The starting design is a helical minibinder of 93 residues, and its target is a GxxExxY protein from Hyphomicrobiales.

Target sequence: MSEVQDIIRLLQSRRFSLTNEKKLQAEIEVELTAFGIEHEREYRLGAGSIIDFLVKDSIGAEIKLKGSKLNIFRQVERYTGFDEIKRLILVTNVPMGMPPLVNGKPVYVVNLAKAWL

Starting binder sequence: HGESRAERRRRAEEDFFKFQDLYDEIMAIRAVLRANPGLSRRYVQRFREVLARYEELQFNGAENPEERFAEIQRRFDALRAEVERDLEEERRQ

Folding the sequences together gives this model.
Amino acid sequence: MSEVQDIIRLLQSRRFSLTNEKKLQAEIEVELTAFGIEHEREYRLGAGSIIDFLVKDSIGAEIKLKGSKLNIFRQVERYTGFDEIKRLILVTNVPMGMPPLVNGKPVYVVNLAKAWL
Amino acid sequence: HGESRAERRRRAEEDFFKFQDLYDEIMAIRAVLRANPGLSRRYVQRFREVLARYEELQFNGAENPEERFAEIQRRFDALRAEVERDLEEERRQ
Repeated sequence: MSEVQDIIRLLQSRRFSLTNEKKLQAEIEVELTAFGIEHEREYRLGAGSIIDFLVKDSIGAEIKLKGSKLNIFRQVERYTGFDEIKRLILVTNVPMGMPPLVNGKPVYVVNLAKAWL
Repeated sequence: HGESRAERRRRAEEDFFKFQDLYDEIMAIRAVLRANPGLSRRYVQRFREVLARYEELQFNGAENPEERFAEIQRRFDALRAEVERDLEEERRQ
């Protein structure tokens, strides 16, 4: 079972507040810490790009609770362009599809809203 | 002469639109089935199988993504054609 799937299962096993990105970030950090999952918050990738989480030095995680589907994708595309990001998890409530590879990197969409389940 | 950064981004966005268009079409058929109980009874099992394959592509990594996408597209196209044909027949009656 992959490290990414463990993170995804954790995210799907908890009820998170979906009203505020900062609060959701804090709640996710609490769960990562509680399960002993190494991570860094607000990691600087360079060129002005900051990602919400870098997990186990290789898995980016970004939270998006609003915005257009295209703007969200553009952010995913930007992050997957950095060598530090080997895989990317998008945590969102926006009902959208995503190519499974962006810039050759696996991208996973975790939708926390029940409307699309 | 390699592809420029801007050209790579445009190609990535074209790929995104391909995946997003299929997702939107799947959701449109879901709406049709939810609004038509007889069609839902007839097609919901196949619809769920198509959606599950699409979701699996999103959650289980990218092994053979073009082949998997093409299979999802074929199954969905067949389903959509049957649903649309049944709707047209209802309108004629």

All structures and binding outcomes here are computed, and none has been measured.

The binder lays its first helix across a target helix bearing K69, L70, F73 and R74 and a loop running from P95 to L101. Binder F16 sits between the two, while binder F19 and Y23 lie along the loop. Binder E13 and D24 form salt bridges with target R74 and K69, respectively, and the second helix adds contacts at the loop and at target Q5. Each design below mutates the parent, meaning the best binder so far, and is compared with it.

Design 1 carries F16R and D24S in the first helix, and its predicted affinity is far lower. The variant has no reliable placement on the target. A charged arginine replaces a ring surrounded by target K69, L70, F73, M96 and P99, while serine cannot keep the salt bridge to K69. Either change could be costly.

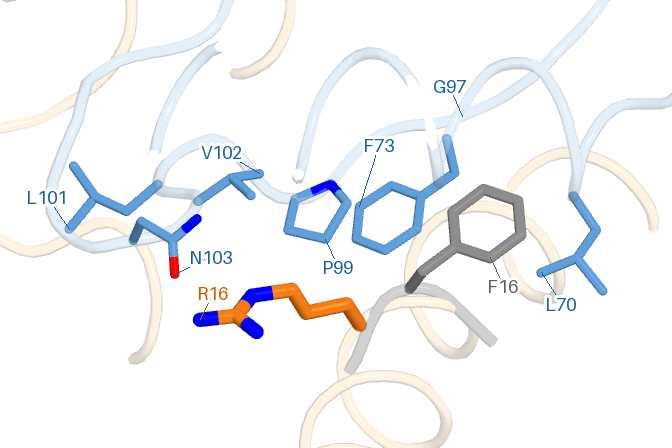
F16R, overlaid on the parent's pose near target L70, F73 and P99, with the old side chain gray, the new one orange and target residues blue. Here and below, any dashes link polar atoms that lie close in one sampled model; the text counts only contacts that most of the models share.

In design 2, Q20D and R30N make the binder a better one by prediction. Binder D20 keeps glutamine's hydrogen bond to the target G97 backbone, gives up M96 and adds a salt bridge to K69. Farther along the helix, R30 had no lasting contact, whereas N30 hydrogen bonds to the backbone of target A115 and L117 and touches W116. Binder Y23, I26 and M27 also meet W116 now. Both the charge pairing and the hold on the target's tail plausibly help. This design becomes the parent.

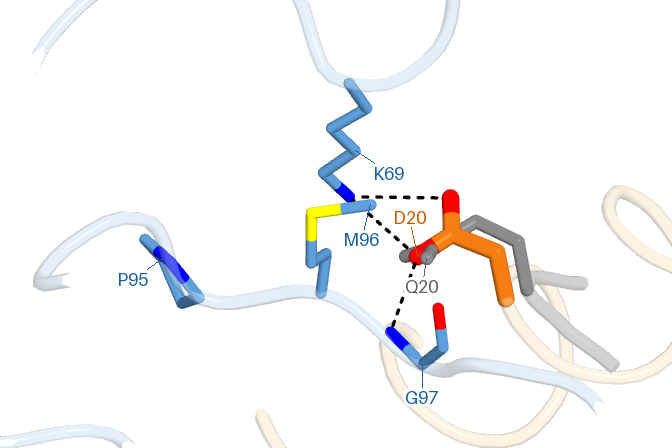
Q20D beside target K69, P95, M96 and G97.

F16A, alone in design 3, is expected to lower affinity sharply. Alanine still touches target F73 and P99 but no longer reaches K69, L70 or M96, and binder A12 loses F73. The large ring apparently fills a space between the target's helix and loop that a methyl group leaves mostly empty.

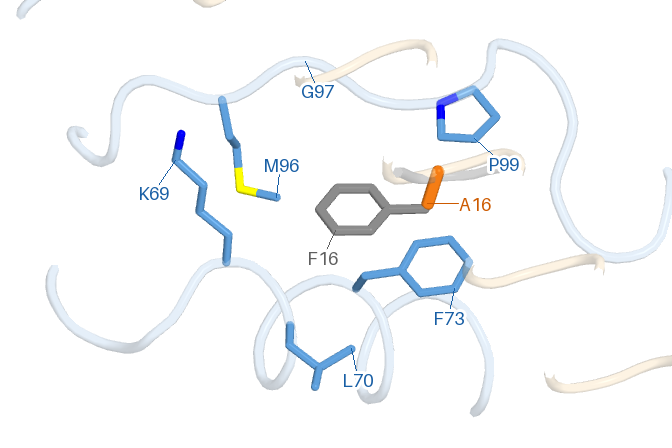
F16A among target K69, L70, F73, M96 and P99.

Design 4, the F19I and Y23K variant, is modelled as a much weaker binder. Along the target loop, I19 trades P100 for G97, K23 loses G97, and binder D15 comes off P99. Binder E13 also ends up near the like charge of target E77. Flat rings may suit this proline-rich surface better, though the two mutations cannot be separated here.

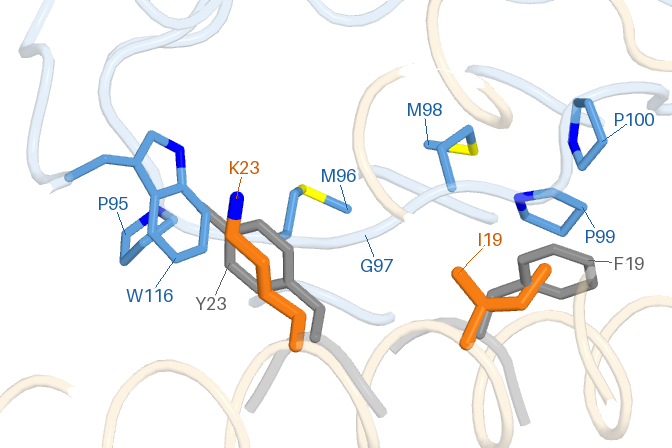
F19I and Y23K along target P95 to P100 and W116.

For design 5, with L33M and N60Q, the computed effect on binding is about nil. Methionine rests against target L117 as leucine did, and the loop residue at binder position 60 still only grazes target Q5. Binder F59 loses target I8 at no evident cost. These conservative swaps are not carried forward.

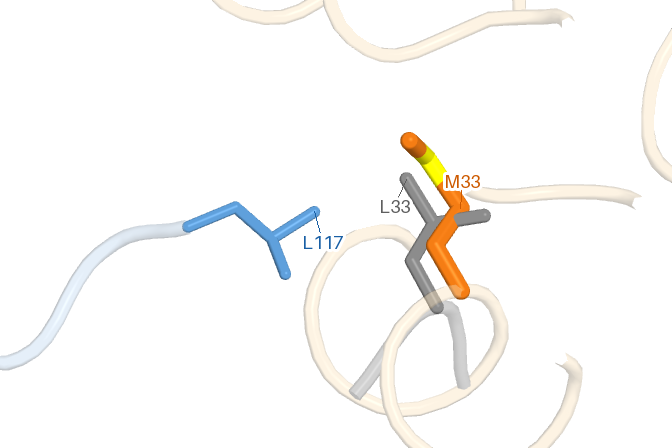
L33M next to target L117.

R9L, in design 6, makes predicted binding essentially no different. Near the start of the first helix, arginine only brushed target E77, and leucine now leans on it. A greasy side chain probably gains little from an acidic partner, and the parent stays.

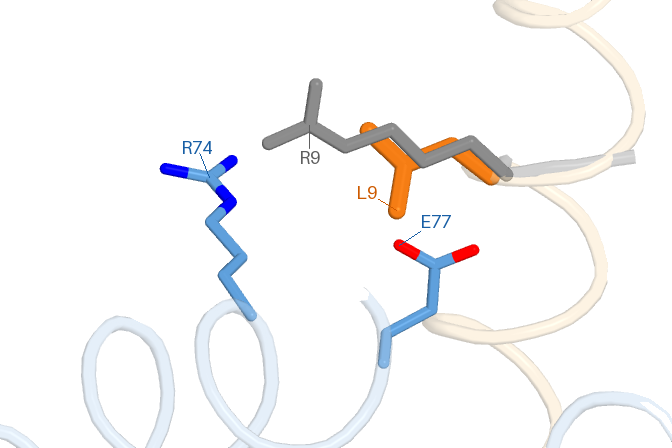
R9L near target R74 and E77.

After R48P and E55F in design 7, the predicted affinity is about the same. In the second helix, F55 settles against target W116, which glutamate hardly reached, but P48 loses arginine's hydrogen bond to the L117 backbone. Binder I26 and F47 also lose W116, and V44 loses L117. Gains and losses may cancel, and neither mutation is kept.

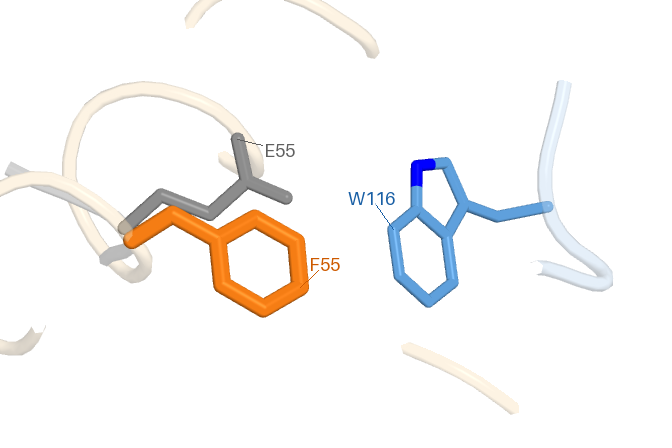
E55F beside target W116.

D20L and Q58W make design 8 a far poorer binder in the prediction, with no dependable bound arrangement. Leucine cannot reproduce binder D20's bonds to target K69 and G97. In the second helix, a bulky tryptophan replaces the glutamine that hydrogen bonded to the target M98 backbone. Both sites may need a modest polar side chain.

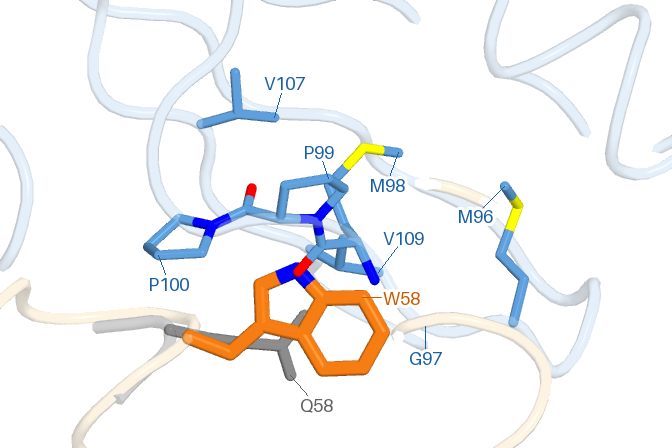
Q58W, overlaid on the parent's pose near target M98, P99, V107 and V109.

F17M and F19L, in design 9, are expected to reduce affinity greatly. Binder M17 does not hold target L70 as phenylalanine did, and L19 keeps M98 but loses P99 and P100. Binder A12 leaves F73, and E13 again approaches target E77. Staying hydrophobic is not enough for this pair, which suggests that shape matters.

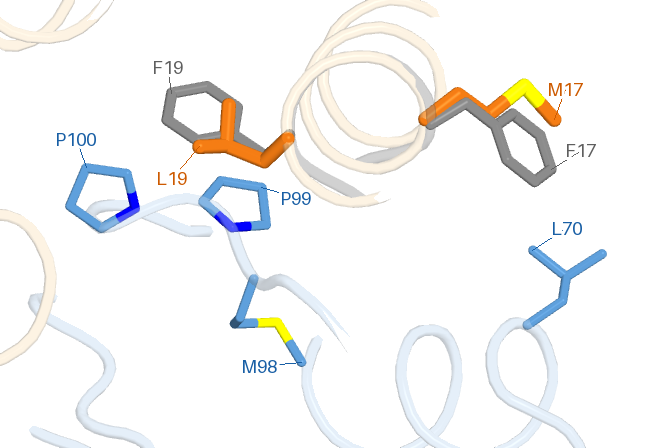
F17M and F19L with target L70, M98, P99 and P100.

Design 10, the E13A variant, is computed to be neither clearly stronger nor weaker. Alanine gives up the salt bridge to target R74 and the contact with L70, and only skims F73 and R74. Binder R9 picks up contacts with R74, which may compensate. The salt bridge thus looks dispensable, although E13 stays in the parent.

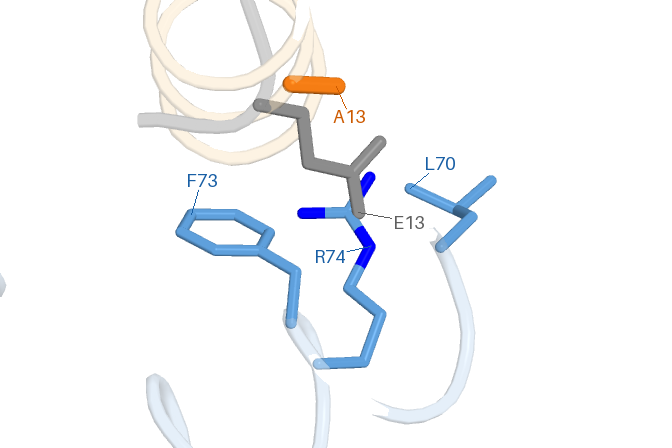
E13A facing target L70, F73 and R74.

In design 11, the predicted effect of F16V and D20W is strongly unfavorable. No trustworthy complex emerges. Valine is probably too short to span the target's helix and loop, and tryptophan puts bulk where binder D20 paired with target K69.

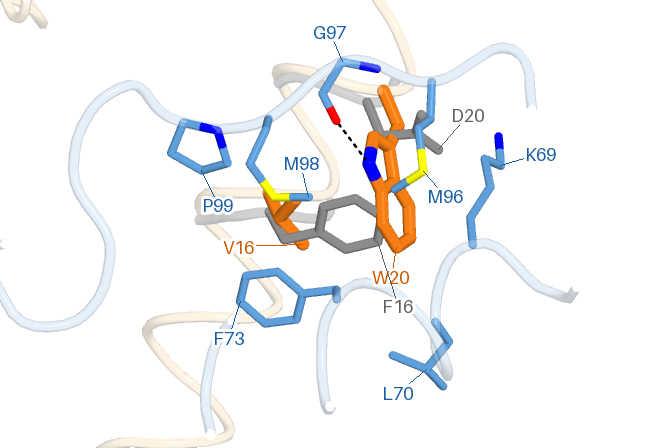
F16V and D20W near target K69, F73, M96 and G97.

F16H and R34E make modelled binding much weaker in design 12. Binder H16 retains target K69 and F73 but loses L70, M96 and P99, while E34 touches target L117 as arginine did. The lost contacts point toward histidine being too small and polar, although the charge reversal may contribute.

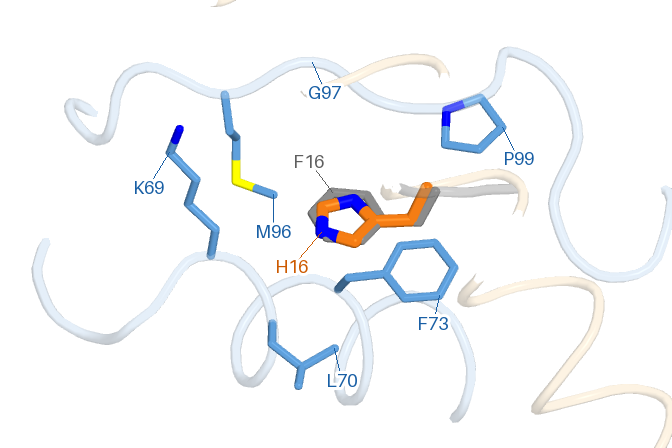
F16H among target K69, L70, F73, M96 and P99.

After D15F and F16Y in design 13, the expected affinity is far lower. Binder F15 still touches target P99, and Y16 keeps all of phenylalanine's partners while adding a hydrogen bond to the K69 backbone. Elsewhere, binder A12 loses F73, N30 shifts from W116 to L117, V44 loses L117 and A62 gains L101. These contacts do not explain so large a drop.

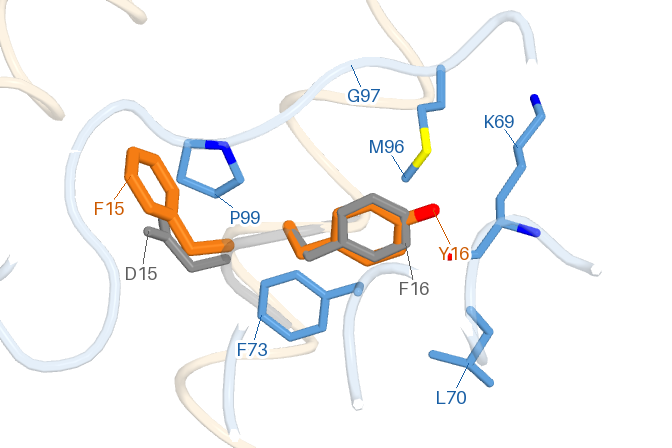
D15F and F16Y near target K69, F73, M96 and P99.

S40K makes design 14 a better binder according to the prediction. This second-helix position only grazes target L117, before and after. Around it, binder N30 moves from W116 to L117, E55 gains W116, and I26 and F47 lose it. Lysine might favor the target's nearby terminal carboxylate, but the contacts give no clear cause. This design is the new parent.

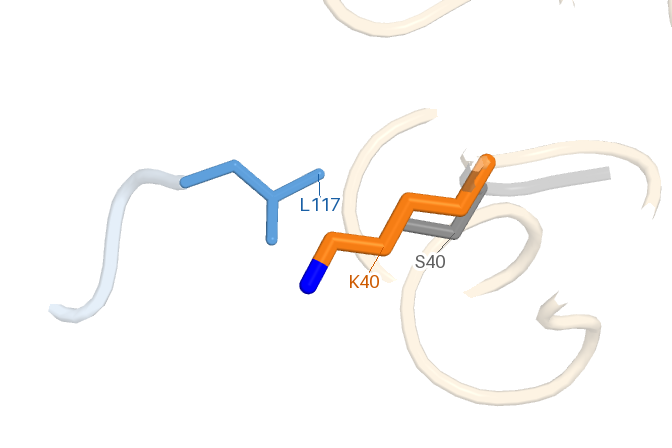
S40K near target L117.

Y23W and R34W, in design 15, are expected to leave affinity about intact. Binder W23 keeps target M96, G97 and W116, losing P95. W34 stays against L117, but the hydrogen bonds from binder positions 30 and 34 to the A115 backbone disappear. Position 23 seems able to take another large aromatic ring, and the parent is unchanged.

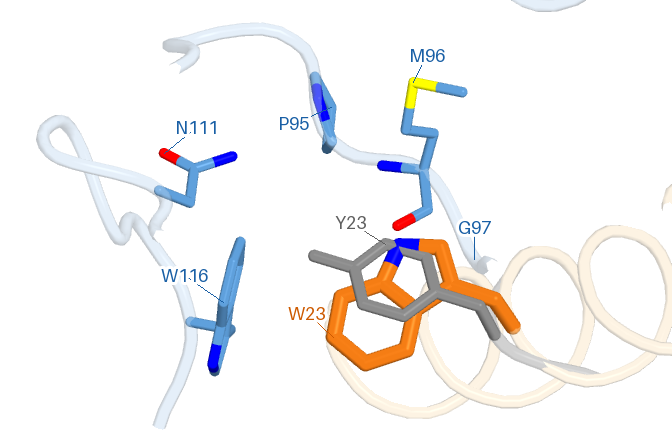
Y23W with target P95, M96, G97 and W116.

Design 16, the F16I and N30V variant, is predicted to bind far more weakly. It cannot be placed on the target with confidence. Isoleucine lacks the ring's breadth, and valine's side chain cannot make binder N30's hydrogen bonds to target A115 and L117, so both ends of the interface may suffer.

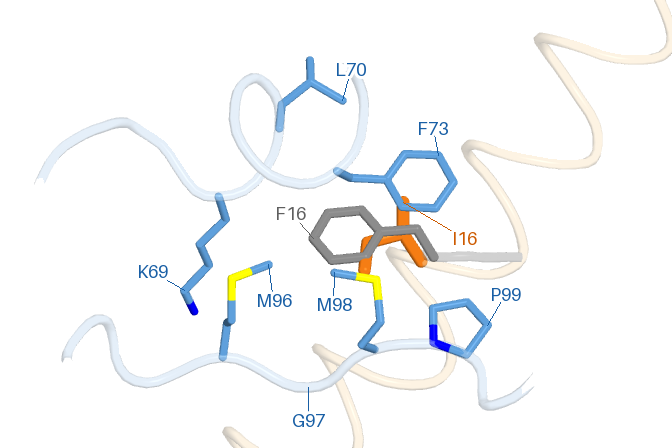
F16I among target K69, L70, F73, M96 and P99.

For design 17, the computed effect of Y23K and L33V is unfavorable. Binder K23 keeps only target G97, the shorter V33 falls away from L117, and N30 loses its hold on A115 and L117. The tail appears to loosen. The drop is smaller than when Y23K came with F19I, hinting that F19I added to that earlier loss.

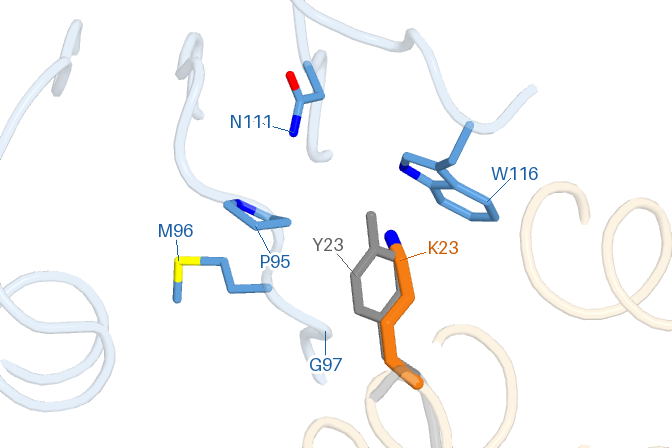
Y23K near target P95, M96, G97 and W116.

F19I and P65A make predicted binding much weaker in design 18. Binder I19 again trades target P100 for G97, with D15 leaving P99 and E13 nearing E77. The binder's hydrogen bonds from N30 to A115 and from F59 to Q5 also go. Position 65, in the third helix, only skims P100 either way, so F19I is the likelier cause.

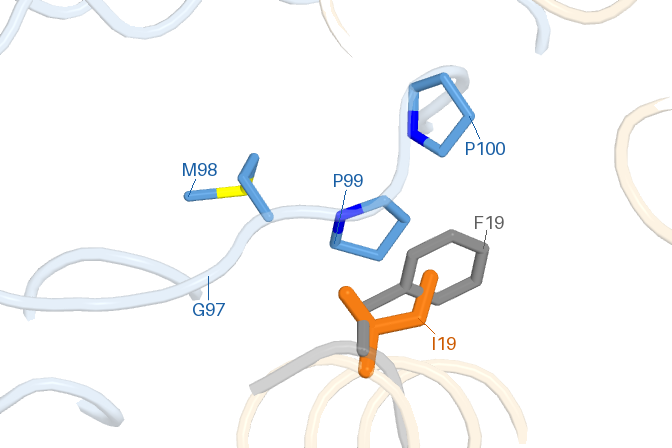
F19I along target G97, M98, P99 and P100.

After M27E and F59I in design 19, the predicted affinity is higher. Binder E27 stays against target W116. At the end of the second helix, I59 keeps the backbone hydrogen bond to target Q5 but gives up I8 and Y108. Binder I26 and N30 regain W116, and E55 now hydrogen bonds to it, though N30 loses its bond to A115. A better seat for W116 may explain the gain, but neither mutation can be credited alone. Both are kept.

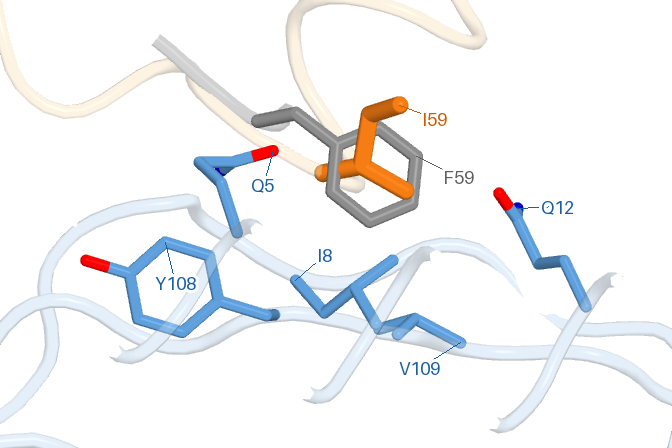
F59I near target Q5, I8 and Y108.

Design 19 is the best overall. It carries Q20D, M27E, R30N, S40K and F59I, and it is predicted to bind far better than the start, with a confidently modelled interface.

Final binder sequence: HGESRAERRRRAEEDFFKFDDLYDEIEAINAVLRANPGLKRRYVQRFREVLARYEELQINGAENPEERFAEIQRRFDALRAEVERDLEEERRQ

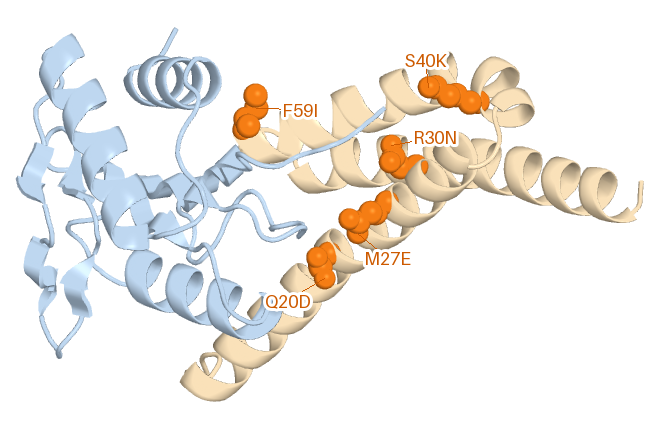
The whole final complex, with the target pale blue, the binder pale orange and the side chains that differ from the start as orange spheres.

Against this target, the predictions favor phenylalanine at binder position 16, bridging target L70 and F73 to M96 and P99, and another at 19, covering M98 to P100. Every design that replaces either fares far worse, though only F16A is tested alone. Beside this core, they favor aspartate at 20 for target K69 and the G97 backbone, and a large aromatic ring at 23.

The best designs also hold the target's tail, with nonpolar contacts around W116 and L117 and with binder N30 hydrogen bonding to its backbone. Lysine at 40 helps for unclear reasons, and E27 and I59 are favored as a pair. Binder positions 9 and 13 tolerate the swaps tried. The predictions argue against smaller, branched or polar replacements for the central phenylalanines and, less firmly, against hydrophobic residues at 20 and 30, lysine at 23 and bulk at 58, each seen only alongside another mutation.